Target, a CdiI C-terminal domain-containing protein from a Gemmatimonadales bacterium: MSTADAKDAHRHAFELKLIGEPQGEGDRLFIWGRMTFGHFHDDFQAPLYDWAPGDYTAQWLEAATRLVEGAPVAVFLTHMVHPSAAYHLGWPAWREGDQVFLQERLFLTEQLTAPFDPQQPEAHAGPRRELTPDGERIAQWRVKLGDVADFLRRRSAGQSG

Starting design, a 63-residue minibinder: FKKEREELAIILAQIKFLIRGIKEAIEENNPYSDEVIIRHSHNLKLLVDLYIKKSKELEEKLK

Folding the sequences together gives this model.
């Protein structure tokens, strides 16, 4: 085990969390978030215009629940200003057997056939594609369904009701 | 037109975030840097196109 692996011995293969305190002001208020999909790590800014931090974390629990309960696709939202905003950002997650594939998707509202629904964002995800129409590889990460189930258990363990 | 200006500001802030992310990925040059660059570049193109479109729509409203 390398030194880097030892430091990650308690790190989870699937994680979404908010970090720190809200920053910015007005229509540019946001909170930092961090995602982990296997060995991939990245930070993102989650705007706090309509949604409070708890709205993001509740949405992530709902998305994880859908996958664990057998849905073929769920979406983890990372950028939701308000339902009528010009775009939204999230991570469609497609379940294929015991594997879950994740790609970042920018949802352009004008290209949707119905208004964006943050309660059912999976309706806008479409099929998983590995290549763009131009033949370019789409960045994709894979985790096990069990990693998503572990995330759900960790987040649900301290909750009542 | 306050809502339209707020929307443009939000798009621009995300564009700036993506540019910073690409710069950092180039500087770090780790095994995942190319995938970060590809992902951010794709979204950057979409957001720049969106910004231009929304900016033109606001210009039309100001006539």
């Amino acid at each position: 085990m390398s030194t880097a692996d030892a430091k990650d011995a308690h790190r989870h293969a699937f994680e979404l969390k908010l970090i720190g305190e809200p920053q910015g002001e007005g229509d540019r208020l946001f909170i930092w978030g961090r995602m982990t999909f296997g060995h991939f790590h990245d930070d993102f800014q989650a705007p706090l215009y309509d949604w409070a931090p708890g709205d993001y974390t509740a949405q992530w629990l709902e998305a994880a629940t859908r996958l664990v309960e057998g849905a073929p696709v769920a979406v983890f939202l990372t950028h939701m200003v308000h339902p009528s905003a010009a775009y939204h950002l999230g991570w469609p997650a497609w379940r294929e057997g015991d594997q879950v594939f994740l790609q970042e998707r920018l949802f352009l509202t004008e290209q949707l056939t119905a208004p964006f629904d943050p309660q059912q964002p999976e309706a806008h995800a479409g099929p998983r594609r590995e290549l763009t129409p131009d033949g370019e590889r789409i960045a994709q990460w894979r985790v096990k369904l069990g990693d998503v189930a572990d995330f759900l258990r960790r987040r649900s363990a301290g909750q009542s009701g | 037109f306050k809502k339209e200006r707020e929307e443009l500001a939000i798009i621009l802030a995300q564009i700036k975030f993506l540019i910073r992310g690409i710069k950092e990925a180039i500087e770090e040059n780790n095994p995942y840097s190319d995938e970060v660059i590809i992902r951010h570049s794709h979204n950057l193109k979409l957001l720049v196109d969106l910004y231009i479109k929304k900016s033109k729509e606001l210009e039309e409203k100001l006539k």

The site was a stretch of the target's strands and adjoining loops. The binder's first helix lay against target Asp27, Trp32, Tyr49, Val81, Ala86 and Tyr87, while its second covered Trp91, Leu106, Leu108 and Trp141 and formed salt bridges with Asp42, Glu104 and Glu110. All structures and effects came from computation, not from experiment. Each variant was compared with the baseline, the best design up to that point.

The first variant changed binder glutamine 14 to asparagine and glutamate 57 to lysine. Gln14 had packed on target Tyr87, and Glu57 had sat near the like-charged Glu110. Predicted binding was much weaker. Asn14 hydrogen-bonded to Tyr87, while Lys57 found no lasting partner. Lost packing may have mattered, but the two effects could not be separated.

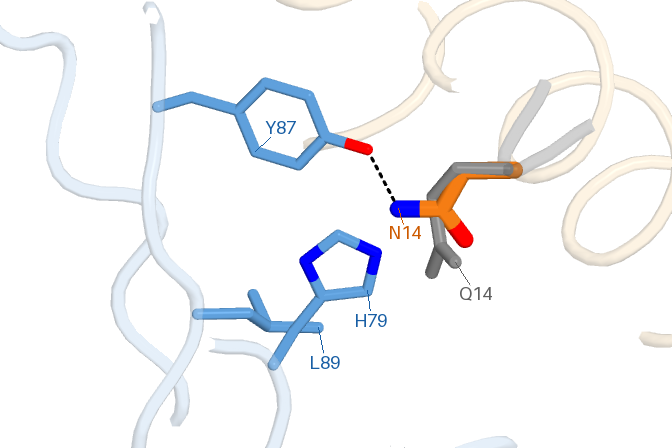
Glutamine 14 to asparagine near His79, Tyr87 and Leu89, with the old side chain gray, the new one orange and target residues blue. Only one of the repeated predictions is pictured each time, with dashes for its possible hydrogen bonds; the text follows the consensus of the predictions, so the two can differ.

Next came histidine 40 to tyrosine in the second helix, where the histidine had only grazed target Asp42. Predicted affinity was higher, and this became the baseline. Tyr40 hydrogen-bonded to Asp42, probably because its longer side chain brought a hydroxyl within reach of the carboxylate.

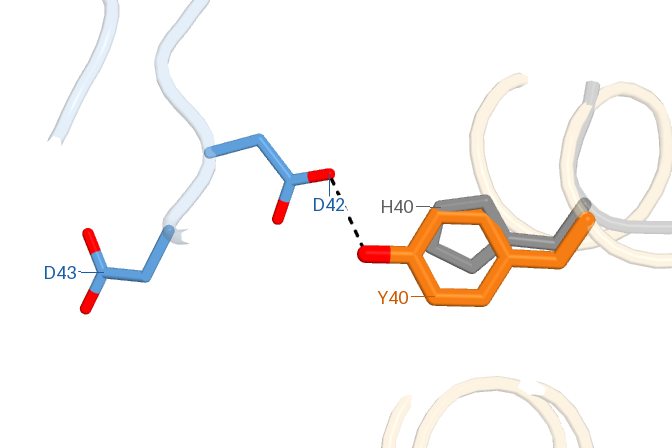
Histidine 40 to tyrosine, with target Asp42 and Asp43.

Glutamate 7 to leucine replaced a first-helix residue that packed on target Ala86 and hydrogen-bonded to its backbone. Predicted binding was sharply reduced. The binder could not be placed reliably, which suggested that a purely hydrophobic side chain was ill suited to this loop's exposed backbone.

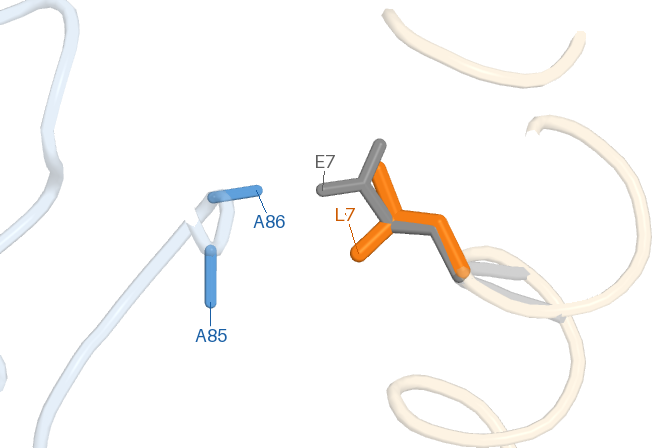
Glutamate 7 to leucine, laid onto the earlier pose, with target Ala85 and Ala86.

Alanine 13, in slight contact with target Arg28, was changed to leucine. The variant had much lower predicted affinity and no dependable pose. There may have been too little room for a larger side chain.

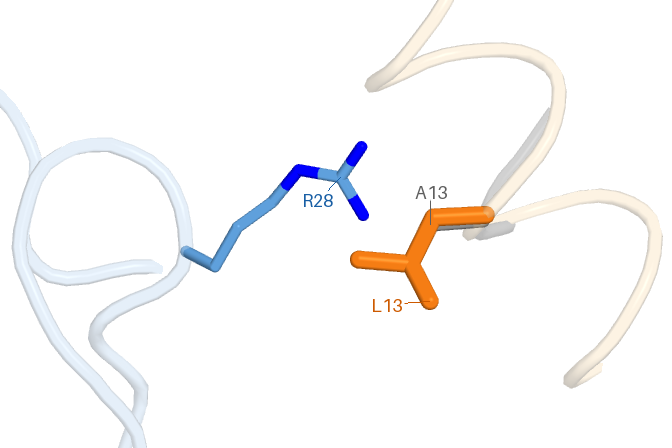
Alanine 13 to leucine, laid onto the earlier pose, beside target Arg28.

Leucine 50 to proline altered a second-helix residue resting on target Ala86, Tyr87 and Leu108. Predicted binding was weaker. The binder took a different pose, in which Pro50 touched only Ala86. Proline offers less hydrophobic surface and cannot donate a helical backbone hydrogen bond, and either could have contributed.

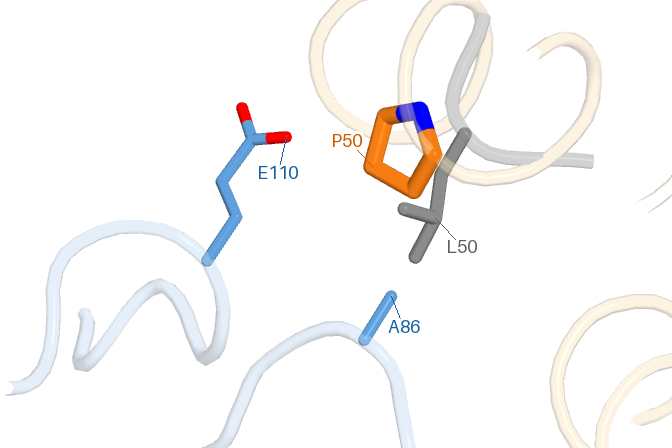
Leucine 50 to proline, with the old binder laid onto the new pose, near target Ala86 and Glu110.

Glutamate 7 to alanine was paired with arginine 20 to glutamate. Glu7 had held the backbone of target Ala86, and Arg20 had brushed Gln45. Predicted affinity was far lower, and no credible pose emerged. Lost polarity at position 7 or a new negative charge near the target's acidic strand could have been responsible.

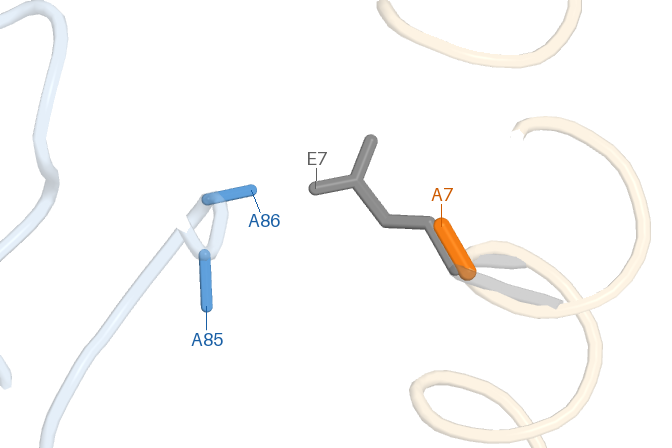
Glutamate 7 to alanine, laid onto the earlier pose, with target Ala85 and Ala86.

At the end of the first helix, glutamate 28 to arginine reversed a charge that had no regular partner on the target. Predicted binding was greatly reduced, and the binder's placement became uncertain. The contacts offered no explanation.

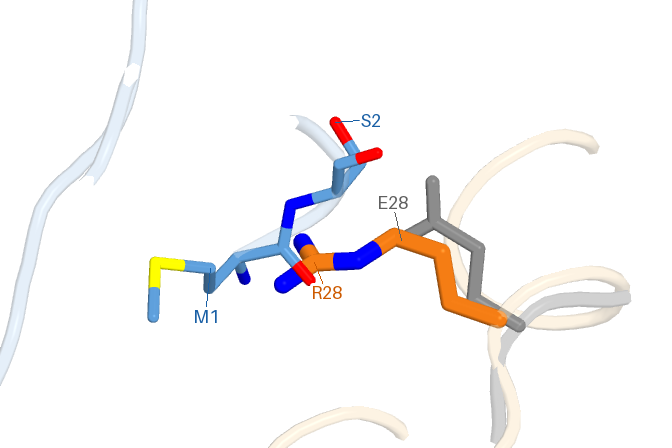
Glutamate 28 to arginine, laid onto the earlier pose, with target Met1 and Ser2.

Leucine 47 to phenylalanine enlarged a residue packed against target Tyr87 and Leu106. This gave much weaker predicted binding. Phe47 kept both partners, and binder Ile10 and Gln14 gained contacts with Tyr87 and His79, respectively. However, binder Phe17 left Gln45 and Asn43 left Leu106, so the ring may have disturbed the surrounding fit.

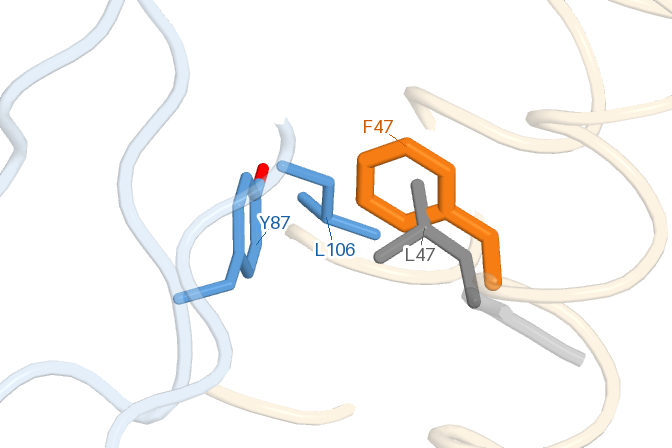
Leucine 47 to phenylalanine, against target Tyr87 and Leu106.

Isoleucine 38, a second-helix residue with no persistent target contact, was changed to leucine. Predicted binding was improved, and Leu38 joined Tyr40 in the baseline. It packed on target Arg137, which also formed a new salt bridge with binder Glu35. Branching farther from the backbone probably let leucine reach the arginine and help position it.

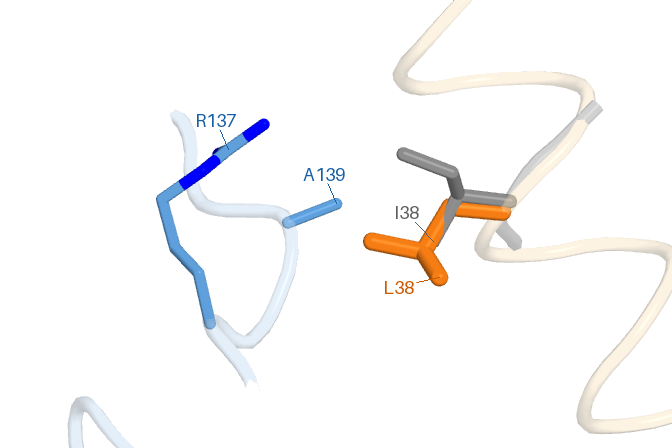
Isoleucine 38 to leucine, with target Arg137 and Ala139.

Arginine 39 to valine shortened a side chain that formed salt bridges with target Asp42 and Glu104 and packed on Trp91, Glu104 and Trp141. Predicted affinity was much lower. Val39 retained only the packing on Glu104 and Trp141. The pose shifted, costing binder Glu6 its hydrogen bond to Tyr49 and binder Tyr32 its contact with Phe40. Valine was probably too short to fill this space.

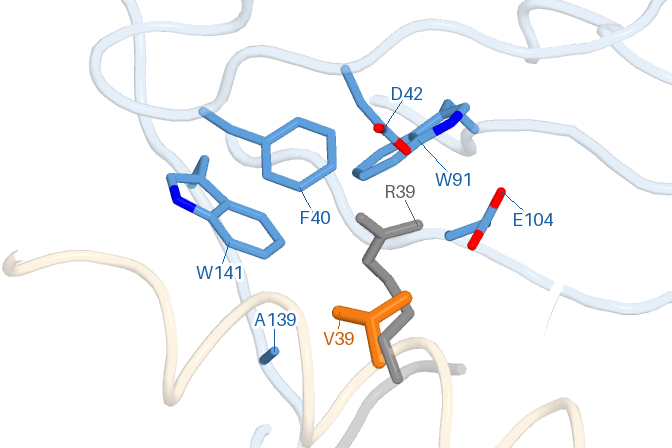
Arginine 39 to valine, among target Phe40, Asp42, Trp91, Glu104, Ala139 and Trp141.

Arginine 39 to methionine removed the same salt-bridging residue, this time alongside glutamate 6 to arginine. Glu6 had hydrogen-bonded to target Tyr49 and lain against the like-charged Asp27. Predicted binding was stronger, and both substitutions entered the baseline.

Arg6 formed a salt bridge with Asp27 and both packed on and hydrogen-bonded to Tyr49. Met39 packed on target Phe40, Trp91, Glu104, Ala139 and Trp141. Elsewhere, binder Phe17 gained Asp43 and Phe44, though binder Tyr32 lost Phe40 and binder Glu24 approached the like-charged Asp42. Relieved repulsion at position 6 and a flexible hydrophobic chain among the aromatics were both plausible causes, but neither was tested alone. The salt bridges of Arg39 were dispensable, at least in this combination.

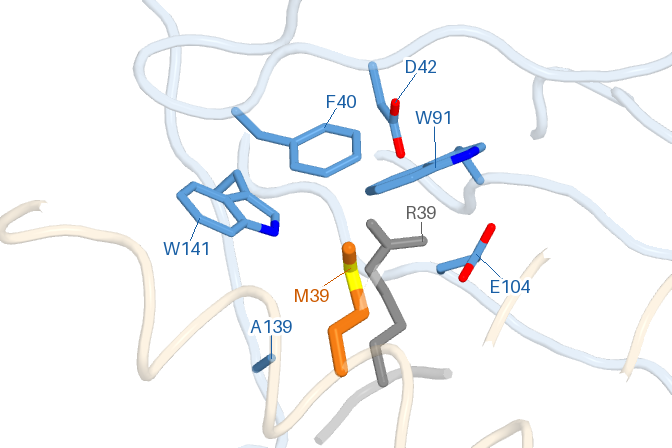
Arginine 39 to methionine, among target Phe40, Asp42, Trp91, Glu104, Ala139 and Trp141.

Leucine 50 to glutamate put a charge where the binder met target Ala86, Tyr87 and Leu108. Predicted binding was far weaker, with no reliable pose. Burying a carboxylate on this hydrophobic patch, near target Glu110, was probably costly.

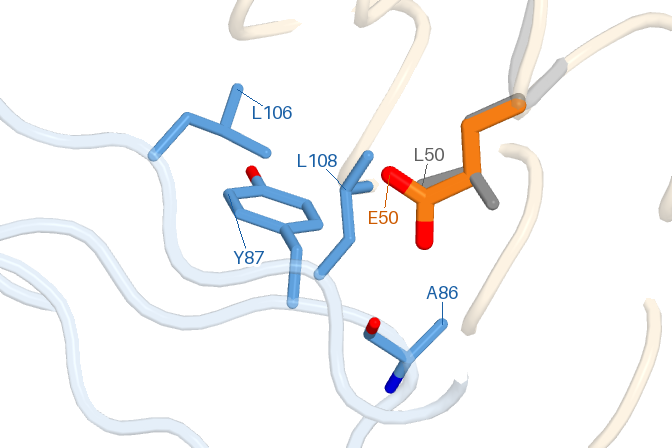
Leucine 50 to glutamate, laid onto the earlier pose, with target Ala86, Tyr87, Leu106 and Leu108.

Valine 36 to isoleucine slightly extended a second-helix residue lying on target Phe40 and Trp141. Predicted binding was essentially unchanged, so the baseline kept valine. Ile36 touched the same rings, and its extra carbon apparently added little.

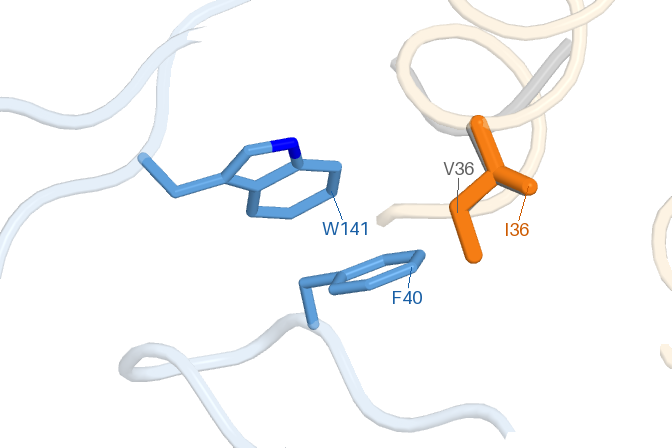
Valine 36 to isoleucine, against target Phe40 and Trp141.

Leucine 46, which rested on target Leu106, was changed to lysine. Predicted affinity fell steeply, and the binder had no well-defined placement. A charged side chain was probably a poor cover for the target's leucine.

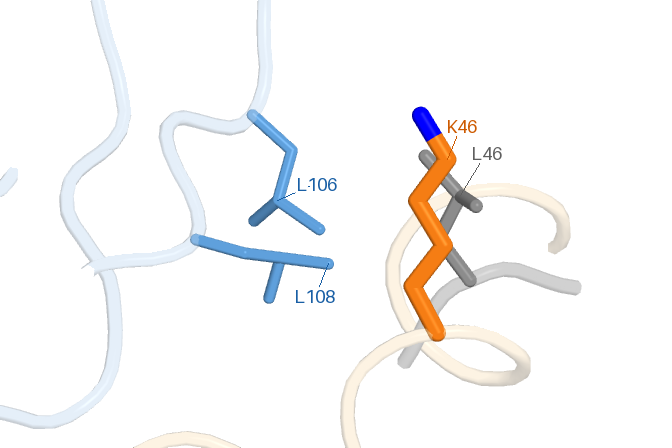
Leucine 46 to lysine, with target Leu106 and Leu108.

Glutamate 35 to phenylalanine was combined with leucine 47 to threonine. Glu35 had formed a salt bridge with target Arg137, hydrogen-bonded to the Gln140 backbone and packed on Ala139 and Trp141, while Leu47 had lain on Tyr87 and Leu106. Predicted binding was much reduced, and no trustworthy pose was found. One substitution removed polar anchoring and the other hydrophobic bulk, so either might have caused the loss.

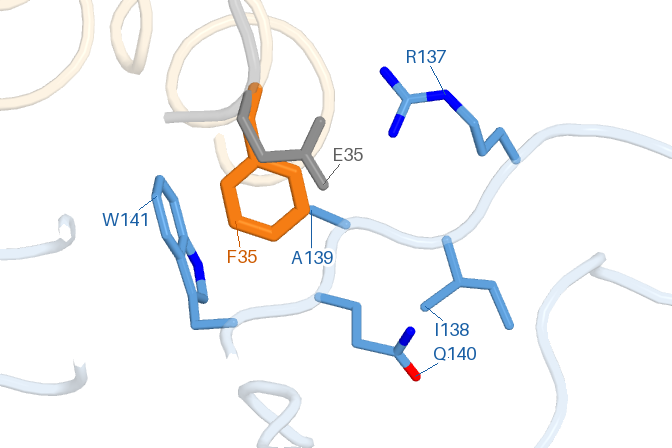
Glutamate 35 to phenylalanine, laid onto the earlier pose, along target Arg137 to Trp141.

Glutamate 7 to serine shortened the residue bonded to the backbone of target Ala86. Predicted affinity stayed about the same, and the baseline retained Glu7. Ser7 made only marginal contact with Ala86. Binder Phe17 lost Asp43, Leu50 lost Ala86, and Glu57 moved near target Glu110. Set beside the leucine result, this suggested that polarity mattered more here than the particular hydrogen bond.

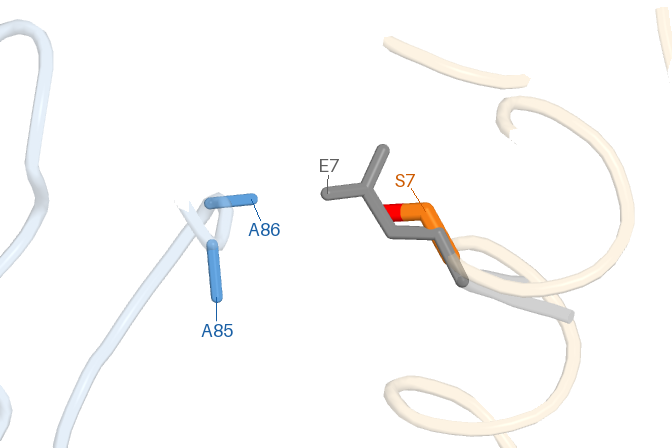
Glutamate 7 to serine, with target Ala85 and Ala86.

Glutamine 14 to methionine came with asparagine 43 to tyrosine. Gln14 had packed on target Tyr87, and Asn43 had hydrogen-bonded to Glu104 and touched Leu106. The pair had lower predicted affinity. Met14 spread over His79, Tyr87 and Leu89, while Tyr43 packed on Glu104 and Leu106 without the hydrogen bond. Binder Phe17 lost Asp43 and Leu50 lost Ala86. The added packing may not have repaid the lost bond, though neither substitution was isolated.

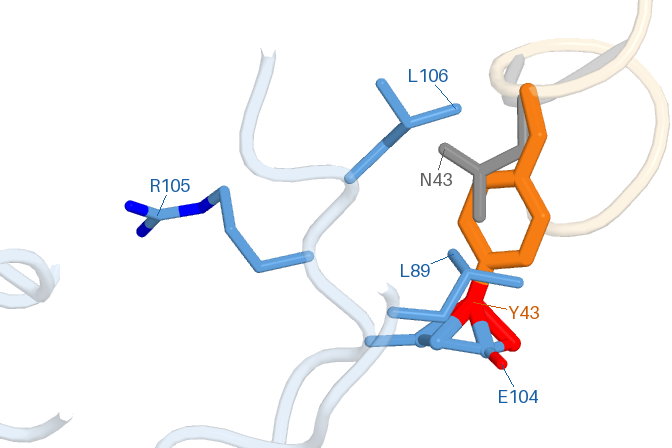
Asparagine 43 to tyrosine, with target Leu89, Glu104, Arg105 and Leu106.

Glutamate 7 to tryptophan and phenylalanine 17 to tryptophan both added bulk to the first helix. Glu7 had contacted target Ala86, and Phe17 had packed on Trp32, Asp43 and Phe44. Predicted binding was much weaker. In a different pose, Trp7 lay on target Leu89, and Trp17 packed on Arg129, Leu131, Thr132 and Pro133, hydrogen-bonding to the Leu131 backbone. One or both rings probably did not fit the original arrangement.

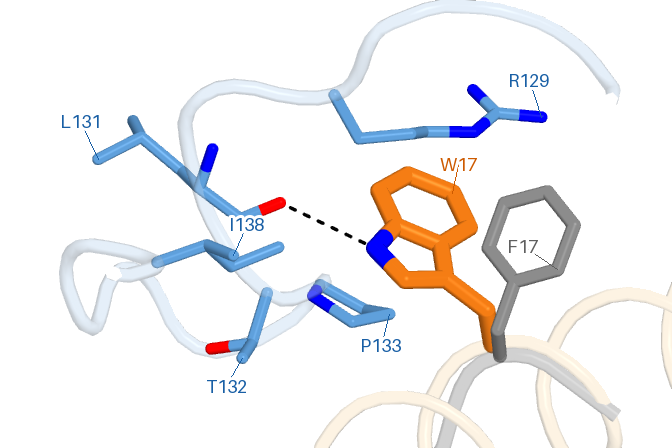
Phenylalanine 17 to tryptophan, with the old binder laid onto the new pose, near target Arg129, Leu131, Thr132 and Pro133.

The best design carried glutamate 6 to arginine, isoleucine 38 to leucine, arginine 39 to methionine and histidine 40 to tyrosine. Its interface was confidently modelled, and its predicted binding was far stronger than the starting design's.

Final sequence: FKKERRELAIILAQIKFLIRGIKEAIEENNPYSDEVILMYSHNLKLLVDLYIKKSKELEEKLK

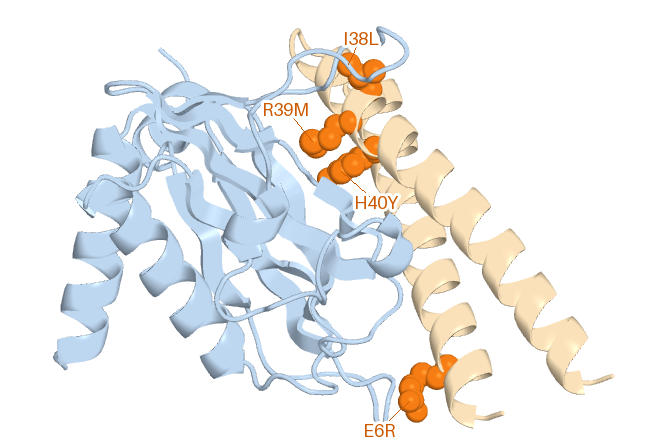
The final complex, with the target pale blue, the binder pale orange and the substituted side chains as orange spheres.

Overall, the predictions favored a hydrophobic second-helix face bordered by matched polar groups. Binder leucines 46, 47 and 50 suited the patch formed by target Tyr87, Leu106 and Leu108. The aromatic cluster of target Phe40, Trp91 and Trp141 suited a long, flexible residue at binder position 39, with valine or isoleucine at 36. At the margins, binder Tyr40 bonded to target Asp42, Asn43 to Glu104, and Glu35 to Arg137, beside Leu38.

On the first helix, the favored design had Arg6 opposite target Asp27, a selection made together with Met39. It also had a polar residue at 7 and a small one at 13, with Gln14 on target Tyr87 and Phe17 on Trp32. The predictions argued against charges at binder positions 46 and 50, proline at 50, valine at 39, leucine at 7 or 13, phenylalanine at 47 and, for unclear reasons, arginine at 28.